# Fitting a helical minibinder to a DUF5680 protein

The target was a DUF5680 domain-containing protein from an unclassified Bifidobacterium, possibly one domain of a larger chain. Its site was a sheet of strands with exposed hydrophobic patches, bordered by loops and charged side chains. The 63-residue binder met it with its second and third helices. All structures and binding effects described here were computed, not measured.

Target sequence: MISTSLSSFLVSAKAATYAAEKPVTFEPAFPGSHEFRFAKDNLHYRDIYYGSLHFAGQEIVEDESRAMWSMVYSGGILSNSTNPDNKNRDGNATEIYRFLKLALRKVSSDAPYRGPASFEAGEYRYTNRYIGDISDFSGEETIYAGSLPVYHLHYSGGSLQ

Starting binder: MTSSLEDFLAASPRARREFLFTVAIIRRQIRRARSRRKRRILQRALRKFIRMFLRQARRRRRR

Backbone model:
């Protein structure tokens, strides 16, 4: 019998959901929320969150209907992106989240929470720092446009036993 | 006075069950947190998540 490791499963789940080019979305249990799902072998992944520019949510992994792992996150576009001289404010938010998706596609089984330690494309730079491991971790990610932080997210989670 | 309770009860039975499940999982992470920093991060995220849920339930109740 072959079991999928949790790290490998999380990489697959993220690639199929919020990091995918055209992710399959699900009718959310919570009105006004967003939900993604992925399953392989015994493991079932759900990602449920509220918001758009600012958001909060949770990823949950179940093994045979028993919650075994979760990650809670909260973040979004920073208020300094409301610079009055920025004529492309809506386009900038769209660009930031498009860039974020590219960074998150670089997730690896070594740190299957968010994106890589660093990633750059065009004017944007992504950073991600964490402490701990898959069973008990906390971290944060930031996107910079030049030297200006424009997005930030905290995440924390681990094993639920 | 108990508008948070009214907003919660306005959600469908399925939404209430899924919300309580989600909150329970976050609370398990809070209880298991070994550092004050991790606990504070989780607590802030939980409060934000609860506020967002109740805001949506309130909007549906007003419609």
């Amino acid at each position: 019998m072959i079991s999928t490791s949790l790290s490998s499963f999380l990489v697959s789940a993220k690639a199929a959901t919020y990091a995918a080019e055209k992710p399959v979305t699900f009718e959310p249990a919570f009105p006004g929320s967003h939900e993604f799902r992925f399953a392989k072998d015994n493991l079932h992944y759900r990602d449920i969150y509220y918001g758009s520019l600012h958001f909060a949510g949770q990823e949950i992994v179940e093994d045979e209907s028993r919650a075994m792992w979760s990650m809670v996150y909260s973040g979004g576009i920073l208020s300094n992106s409301t610079n009055p001289d920025n004529k492309n404010r809506d386009g900038n938010a769209t660009e930031i989240y498009r860039f974020l998706k590219l960074a998150l596609r670089k997730v690896s089984s070594d740190a299957p929470y968010r994106g890589p330690a660093s990633f750059e494309a065009g004017e944007y730079r992504y950073t991600n720092r964490y402490i701990g491991d898959i069973s008990d971790f906390s971290g944060e990610e930031t996107i910079y446009a030049g030297s200006l932080p424009v997005y930030h997210l905290h995440y924390s989670g681990g094993s639920l036993q | 006075m108990t508008s948070s309770l009214e907003d919660f009860l306005a959600a469908s039975p399925r939404a209430r069950r899924e919300f309580l499940f989600t909150v329970a999982i976050i609370r398990r992470q809070i209880r298991r947190a070994r550092s004050r920093r991790k606990r504070r991060i989780l607590q802030r995220a939980l409060r934000k998540f609860i506020r967002m849920f109740l805001r949506q339930a309130r909007r549906r109740r007003r419609r």

Each round made substitutions in the current lead, the best design up to that point.

## The target's Phe30 loop and its surroundings

Round 1 made F19L/R28F/F53V. Binder Phe19, Arg28 and Phe53 had rested on target Phe30, Leu160 and Tyr50, respectively, with Arg28 also hydrogen-bonding to the Leu160 backbone. The variant was predicted to be a poorer binder than the current lead. Each replacement kept its partner, but that hydrogen bond disappeared, and the smaller side chains may have packed less fully.

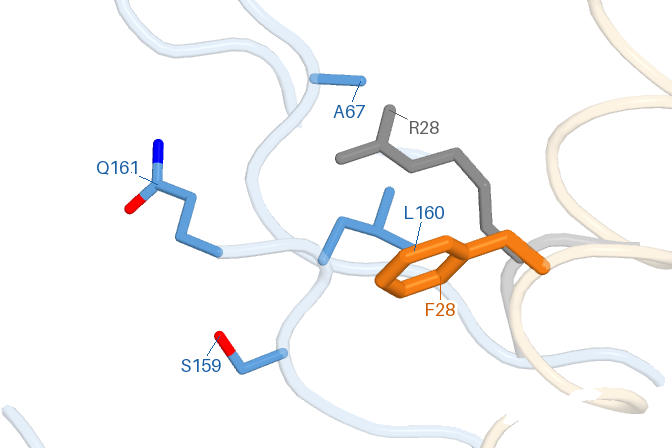
Binder R28F near target Leu160, with the old side chain gray, the new one orange and target residues blue. Each close-up shows one of several predicted models, with close polar atoms joined by dashes; the text goes by what most predictions agree on, which may be fewer bonds.

Round 2 made E18F/R37M/Q56D. Binder Glu18 had formed a salt bridge with target Arg46, Gln56 had touched target Gly32 and Tyr50, and binder Arg37 had made little contact. Per the model, recognition was severely impaired. Phe18 now lay against target Arg46 and Ile48, Met37 reached target Ile131, and Asp56 lost target Gly32. The added hydrophobic contact apparently could not offset these changes in charge and shape.

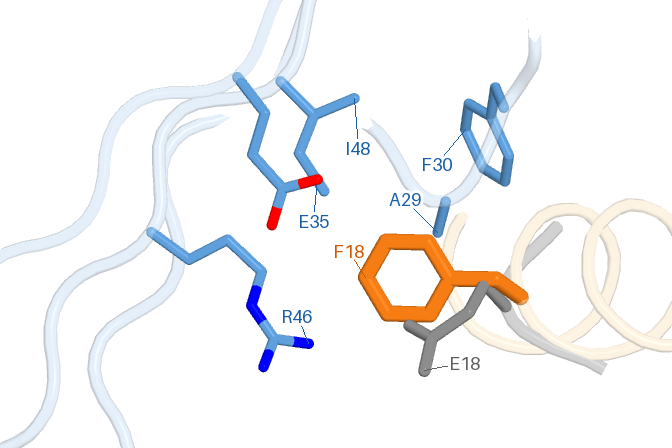
Binder E18F near target Phe30, Arg46 and Ile48.

Round 3 made A15G/F19Y/F49I. Binder Ala15 had grazed the target loop where Phe19 packed, while Phe49 had spanned target Phe30, Tyr50 and Gly57. Under these substitutions, predicted binding was essentially unaffected. Gly15 remained marginal, Tyr19 made no steady contact, and Ile49 exchanged target Phe30 for Ala56. Binder Phe8 and Phe53 moved against target Phe30, perhaps compensating.

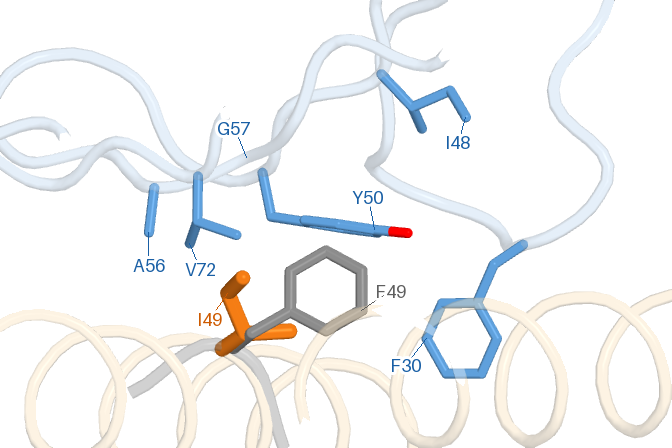
Binder F49I near target Tyr50, Ala56 and Gly57.

## Polar and hydrophobic contacts along the sheet

Round 4 made F19Y/L42M, again replacing the binder ring on target Phe30, along with a leucine on target Val72 and Ser156. In the model, the binder appeared to hold just as tightly. Tyr19 only brushed the loop, while Met42 kept the leucine's partners, as suits a flexible hydrophobic side chain of similar size.

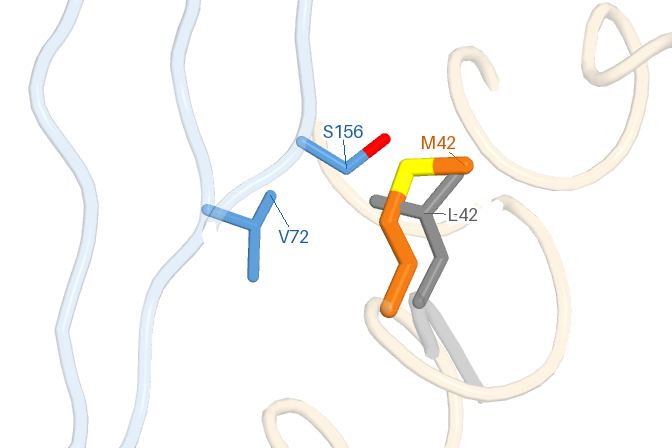
Binder L42M near target Val72 and Ser156.

Round 5 made E18R/F19M/K38N. Besides the binder's contacts with target Arg46 and Phe30, this changed Lys38, which had paired with target Asp136 and hydrogen-bonded to the Gly157 backbone. The result was predicted to be a much poorer binder. Arg18 paired with target Glu35 but approached the like-charged Arg46, and Met19 lost steady contact. Asn38 hydrogen-bonded to target Asp136 and Ser138. Charge repulsion and the lost lysine salt bridge were both plausible causes.

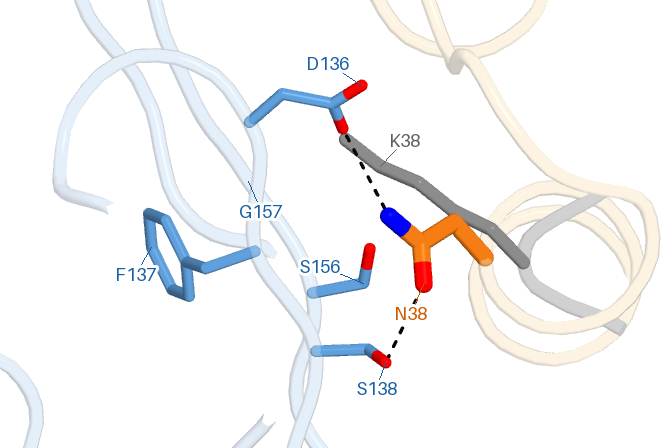
Binder K38N near target Asp136, Ser138 and Gly157.

Round 6 made E18M/R28E, replacing the binder's polar partners for target Arg46 and the Leu160 backbone. Per the model, recognition probably remained intact. Met18 settled on target Ile48, and Glu28 still leaned on target Leu160. Neither polar interaction seemed essential, so their loss alone was an unlikely explanation for the earlier setbacks.

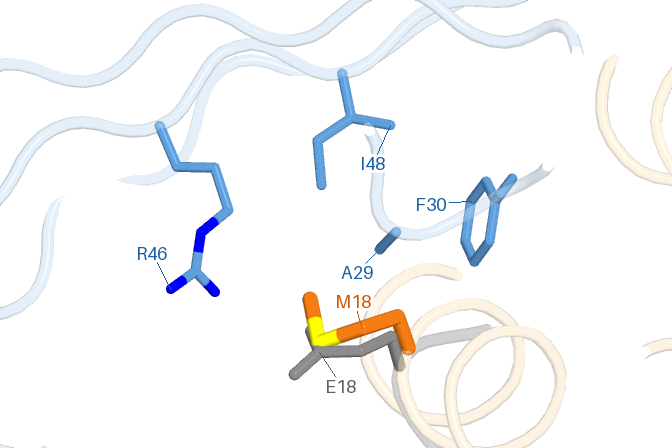
Binder E18M near target Arg46 and Ile48.

Round 7 made Q29M/K48L. Binder Gln29 had hydrogen-bonded to target Ser70 and Gly158, while Lys48 had packed on target Phe55 and Ala56 and hydrogen-bonded to Ser74 and the Phe55 backbone. Under this pair, predicted binding was far worse. Met29 still packed against target Ser70, Val72 and Leu160, but Leu48 scarcely reached the target. Both had lost hydrogen bonds, so either could have contributed.

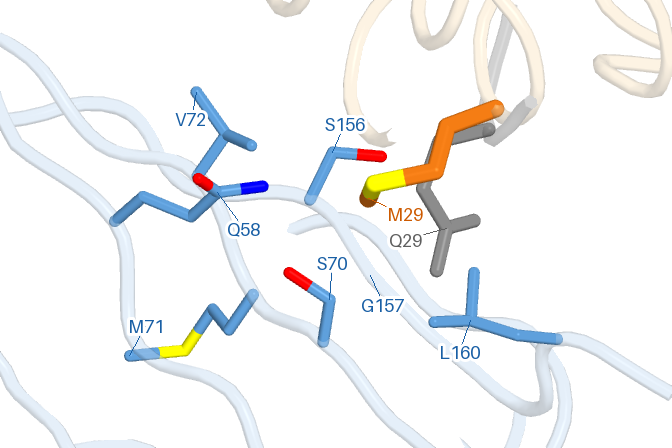
Binder Q29M near target Ser70, Val72 and Leu160.

Round 8 made T22S/Q29L/Q56N. Binder Thr22 had touched target Phe30 and made a backbone hydrogen bond with Gln58; the two glutamines lay by target Ser70 and Tyr50. The modelled binder appeared to bind equally tightly. Ser22 added hydrogen bonds to target Arg46 and Gln58, Asn56 kept its partners, and Leu29 packed without hydrogen bonding. That tolerance shifted suspicion for round 7 toward K48L, without isolating it.

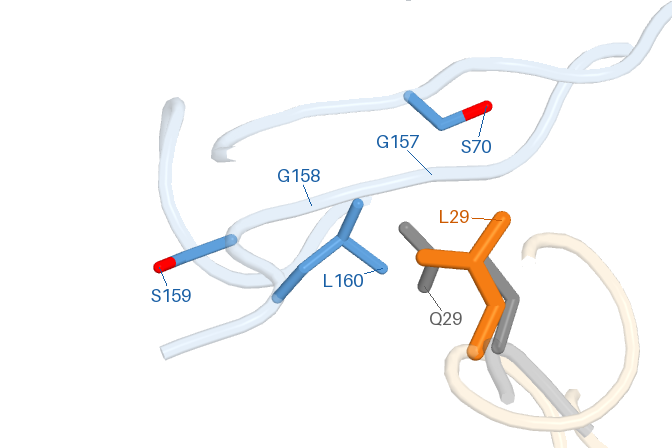
Binder Q29L near target Ser70, Gly158 and Leu160.

## The middle of the sheet and its rim

Round 9 made F21Y/A45I. Binder Phe21 had only skimmed target Ile60 and Glu62, and Ala45 had hardly reached target Val72 and Ser74. The variant was predicted to be a better binder and became the current lead. Tyr21 packed on target Arg46 and Ile60 and hydrogen-bonded to Glu62, while Ile45 covered target Val72, Tyr73, Ser74 and His154. Both seemed to fill underused space, although their contributions could not be separated.

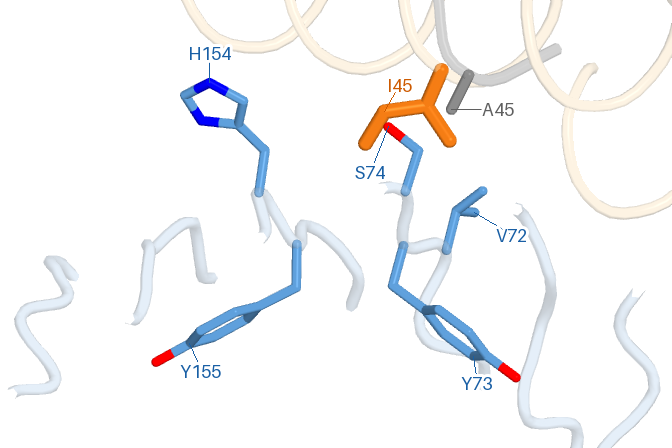
Binder A45I near target Val72, Tyr73, Ser74 and His154.

Round 10 made T22L/Q56L/R60Y. Binder Thr22 had lain on target Gln58, and Gln56 and Arg60 along the loop from target Phe30 to Gly32. Per the model, recognition was probably unchanged. Leu22 reached target Ile48, and Leu56 and Tyr60 spread further over the loop. Binder Tyr21 lost its packing, however, which may have cancelled any gain.

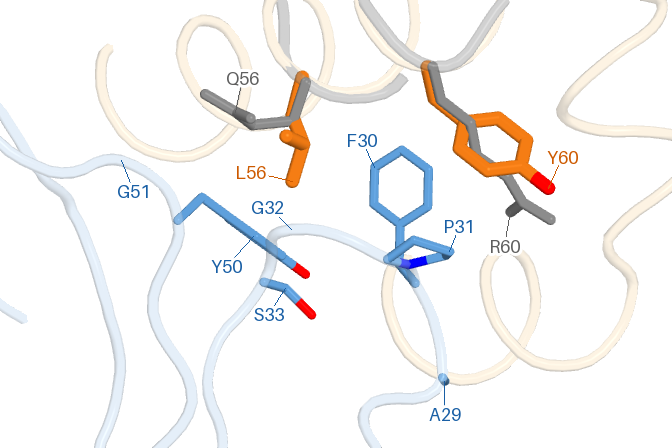
Binder Q56L/R60Y near target Phe30, Pro31 and Gly32.

Round 11 made F53N/A57L. Binder Phe53 had bridged target Phe30 and Tyr50, while Ala57 had just grazed Phe30. Under these substitutions, predicted binding was worse. Asn53 touched the same rings and Leu57 packed on target Phe30, but a small polar amide probably covered this aromatic patch less well than a phenyl ring.

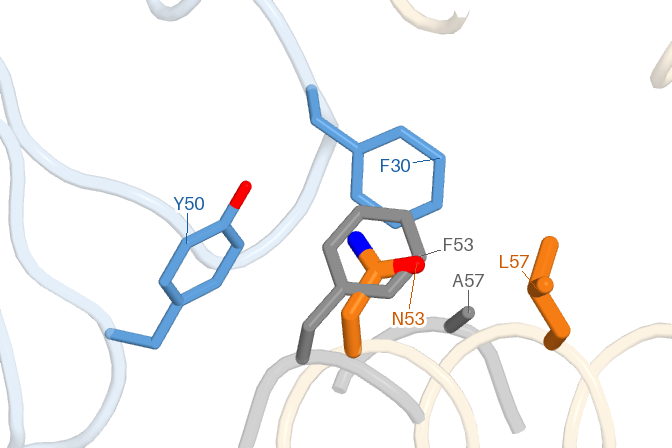
Binder F53N/A57L near target Phe30 and Tyr50.

Round 12 made T22S/R32K/M52Y. Binder Thr22 had contacted target Gln58, Arg32 the target's C-terminal residues, and Met52 target Tyr50, His54 and Phe55. The modelled binder appeared to bind more tightly and became the current lead. Tyr52 kept the methionine's partners and added target Ala56, whereas Ser22 and Lys32 each made fewer contacts than before. A broad ring against an aromatic surface was therefore a plausible, though unisolated, source of the gain.

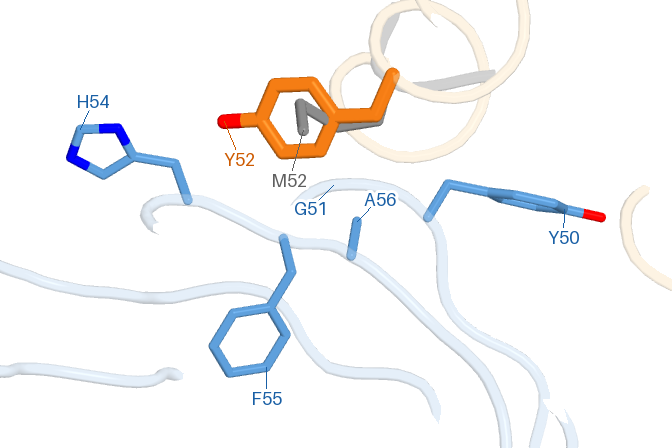
Binder M52Y near target Tyr50, His54, Phe55 and Ala56.

## The edges and the strands between them

Round 13 made R14Y/Q29K. Binder Arg14 had paired with target Glu35 and hydrogen-bonded to the Glu27 backbone, while Gln29 had held target Ser70 and Gly158. The variant was predicted to be a much poorer binder than the current lead, and its pose shifted. Tyr14 lay on target Arg46, and Lys29 paired with target Asp136. Losing one salt bridge while forming another may have pulled the helix out of register.

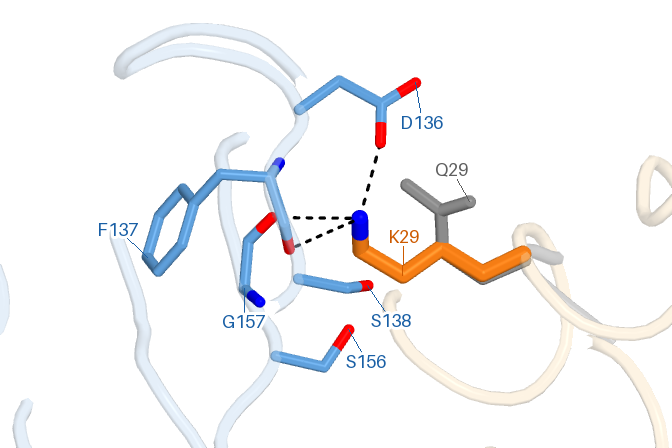
Binder Q29K near target Asp136, Phe137 and Gly157, with the old binder laid onto the new pose.

Round 14 made A11V/R63Q, at binder loop positions without steady target contact. Per the model, recognition probably stayed as it was. Val11 reached target Phe30 and Gln63 remained free, suggesting that a small peripheral contact added little.

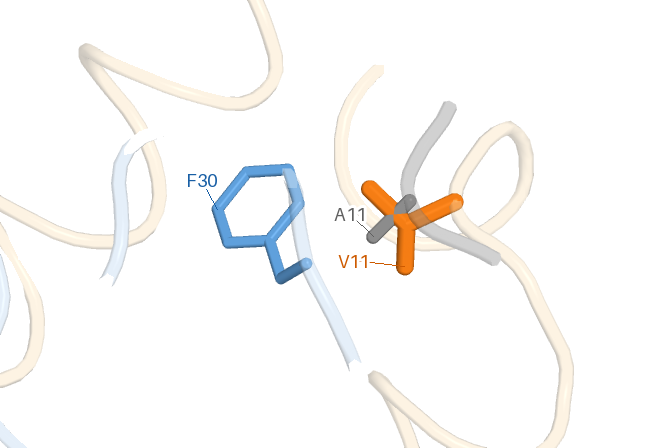
Binder A11V near target Phe30.

Round 15 made L42A/F53H. Binder Leu42 had rested on target Ser156, and Phe53 on target Phe30 and Tyr50. Under this pair, predicted binding was worse. Ala42 fell short of firm contact, and His53 hydrogen-bonded to target Tyr50 but left Phe30. Reduced hydrophobic coverage at either position could have been responsible.

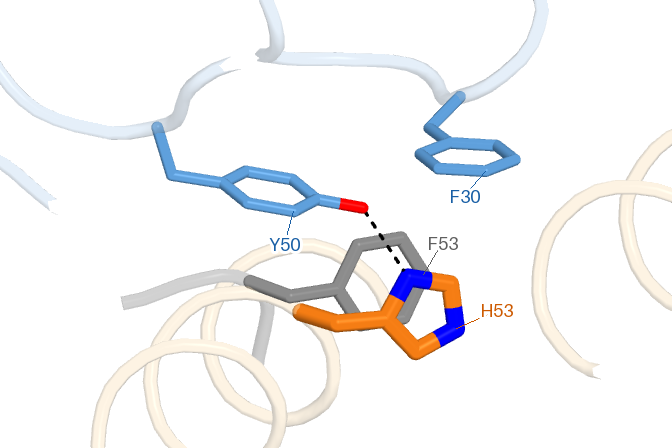
Binder F53H near target Phe30 and Tyr50.

Round 16 made I25T/I45Q. Binder Ile25 had packed on target Gln58, Ile60 and Leu160, and Ile45 on target Val72 through Ser74. The modelled binder appeared to hold about as tightly. Thr25, also branched, kept its partners. Gln45 hydrogen-bonded to the backbone of target Val72 and His154, perhaps making up for its lower hydrophobicity.

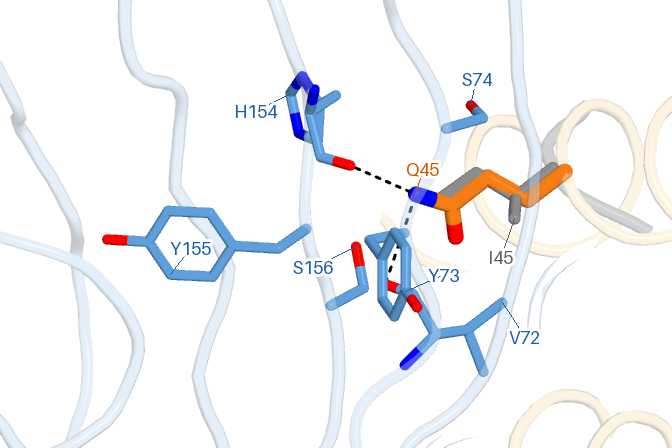
Binder I45Q near target Val72, Tyr73 and His154.

Round 17 made F19Q/I25H/R44M. Binder Phe19 and Arg44 had lightly touched target Tyr50 and His154, respectively, while Ile25 sat between target Ile60 and Leu160. The result was predicted to be a far poorer binder. Gln19 met target Phe30 and Met44 packed on His154, but His25 abandoned target Gln58 and Ile60 and hydrogen-bonded to Ser70. The imidazole may have fitted badly where compact, branched side chains had served.

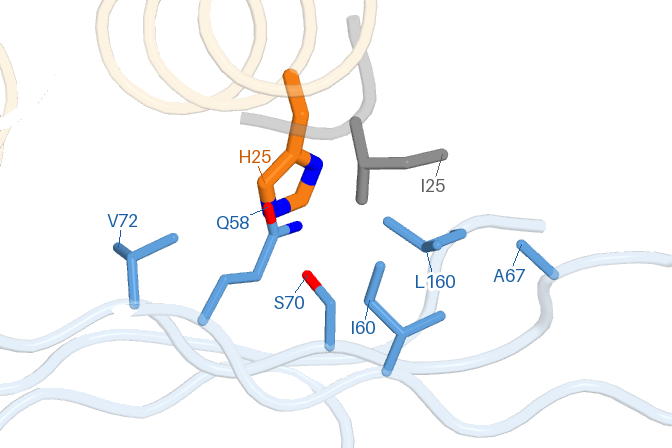
Binder I25H near target Gln58, Ile60, Ser70 and Leu160.

Round 18 made I45W/R60L. Binder Ile45 had covered target Val72 through Ser74, and Arg60 had touched target Phe30. Per the model, recognition was probably impaired. Leu60 moved to target Pro31, and Trp45 extended over target Ala56 through Gln58. Binder Ser22 and Ile25 lost contact with target Gln58, suggesting that the indole crowded them.

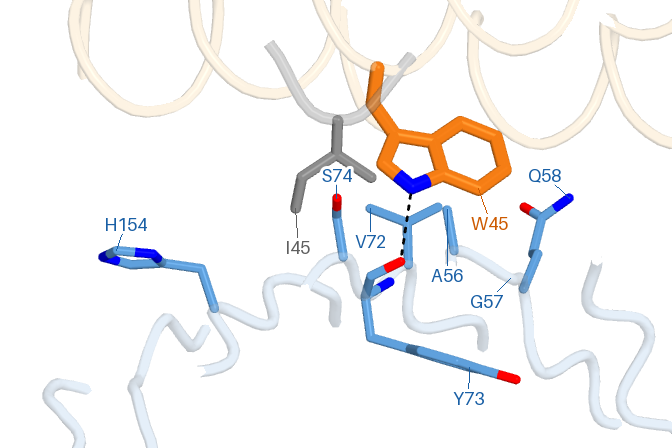
Binder I45W near target Ala56, Gln58 and Val72.

Round 19 made Q29A/L42M, replacing the binder's hydrogen-bonding partner for target Ser70 and its leucine on target Ser156. Under these substitutions, predicted binding was about the same. Ala29 made only glancing contact, while Met42 added target Val72. The glutamine's hydrogen bonds again seemed dispensable.

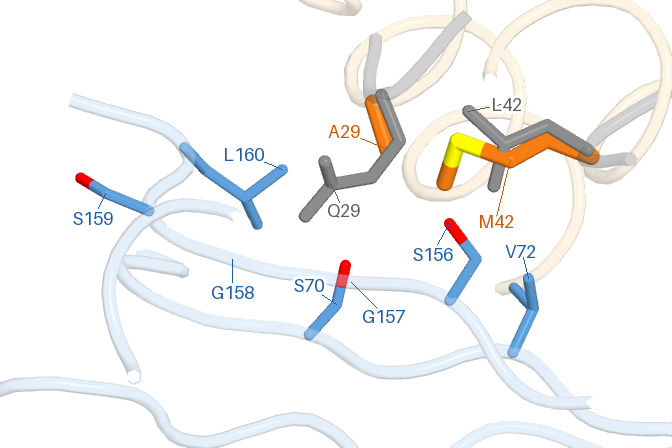
Binder Q29A/L42M near target Ser70, Val72 and Ser156.

## The complete interface

The best design came from round 12 and carried F21Y/T22S/R32K/A45I/M52Y. It was predicted to bind better than the starting design, with a confidently modelled interface.

Final binder: MTSSLEDFLAASPRARREFLYSVAIIRRQIRKARSRRKRRILQRILRKFIRYFLRQARRRRRR

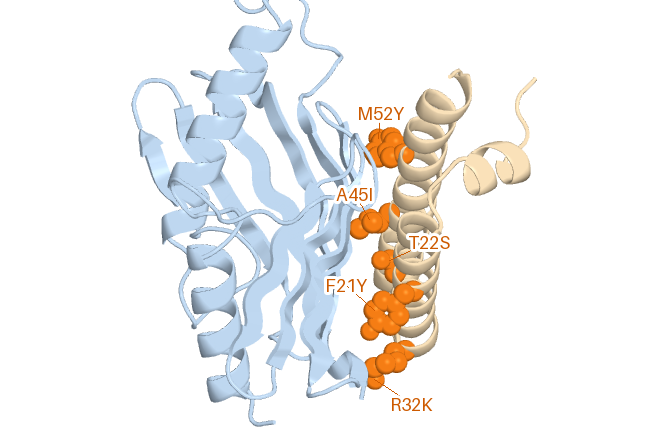
The final complex, with the target pale blue, the binder pale orange and side chains that differ from the start shown as orange spheres.

The predictions favored a well-filled sheet flanked by aromatic contacts. On binder helix 3, they favored Tyr52 and Phe53 over the target patch formed by Phe30, Tyr50 and Phe55, and a medium-sized residue at position 45, isoleucine or glutamine, over target Val72. Leucine or methionine suited binder position 42. On helix 2, they favored Tyr21 reaching target Glu62 and a compact, branched residue at position 25 beside target Ile60. They also supported retaining binder Arg14, Lys38 and Lys48 opposite target Glu35, Asp136 and Ser74, whereas binder positions 22 and 29 accepted several uncharged side chains.

The predictions disfavored designs with smaller or polar replacements for binder Phe53, tryptophan at 45, histidine at 25, lysine at 29, or arginine or phenylalanine at 18. Every design lacking an aromatic ring at binder position 19 also fared worse, which its sparse target contacts did not explain. Because substitutions always came in groups, each of these preferences remained an inference.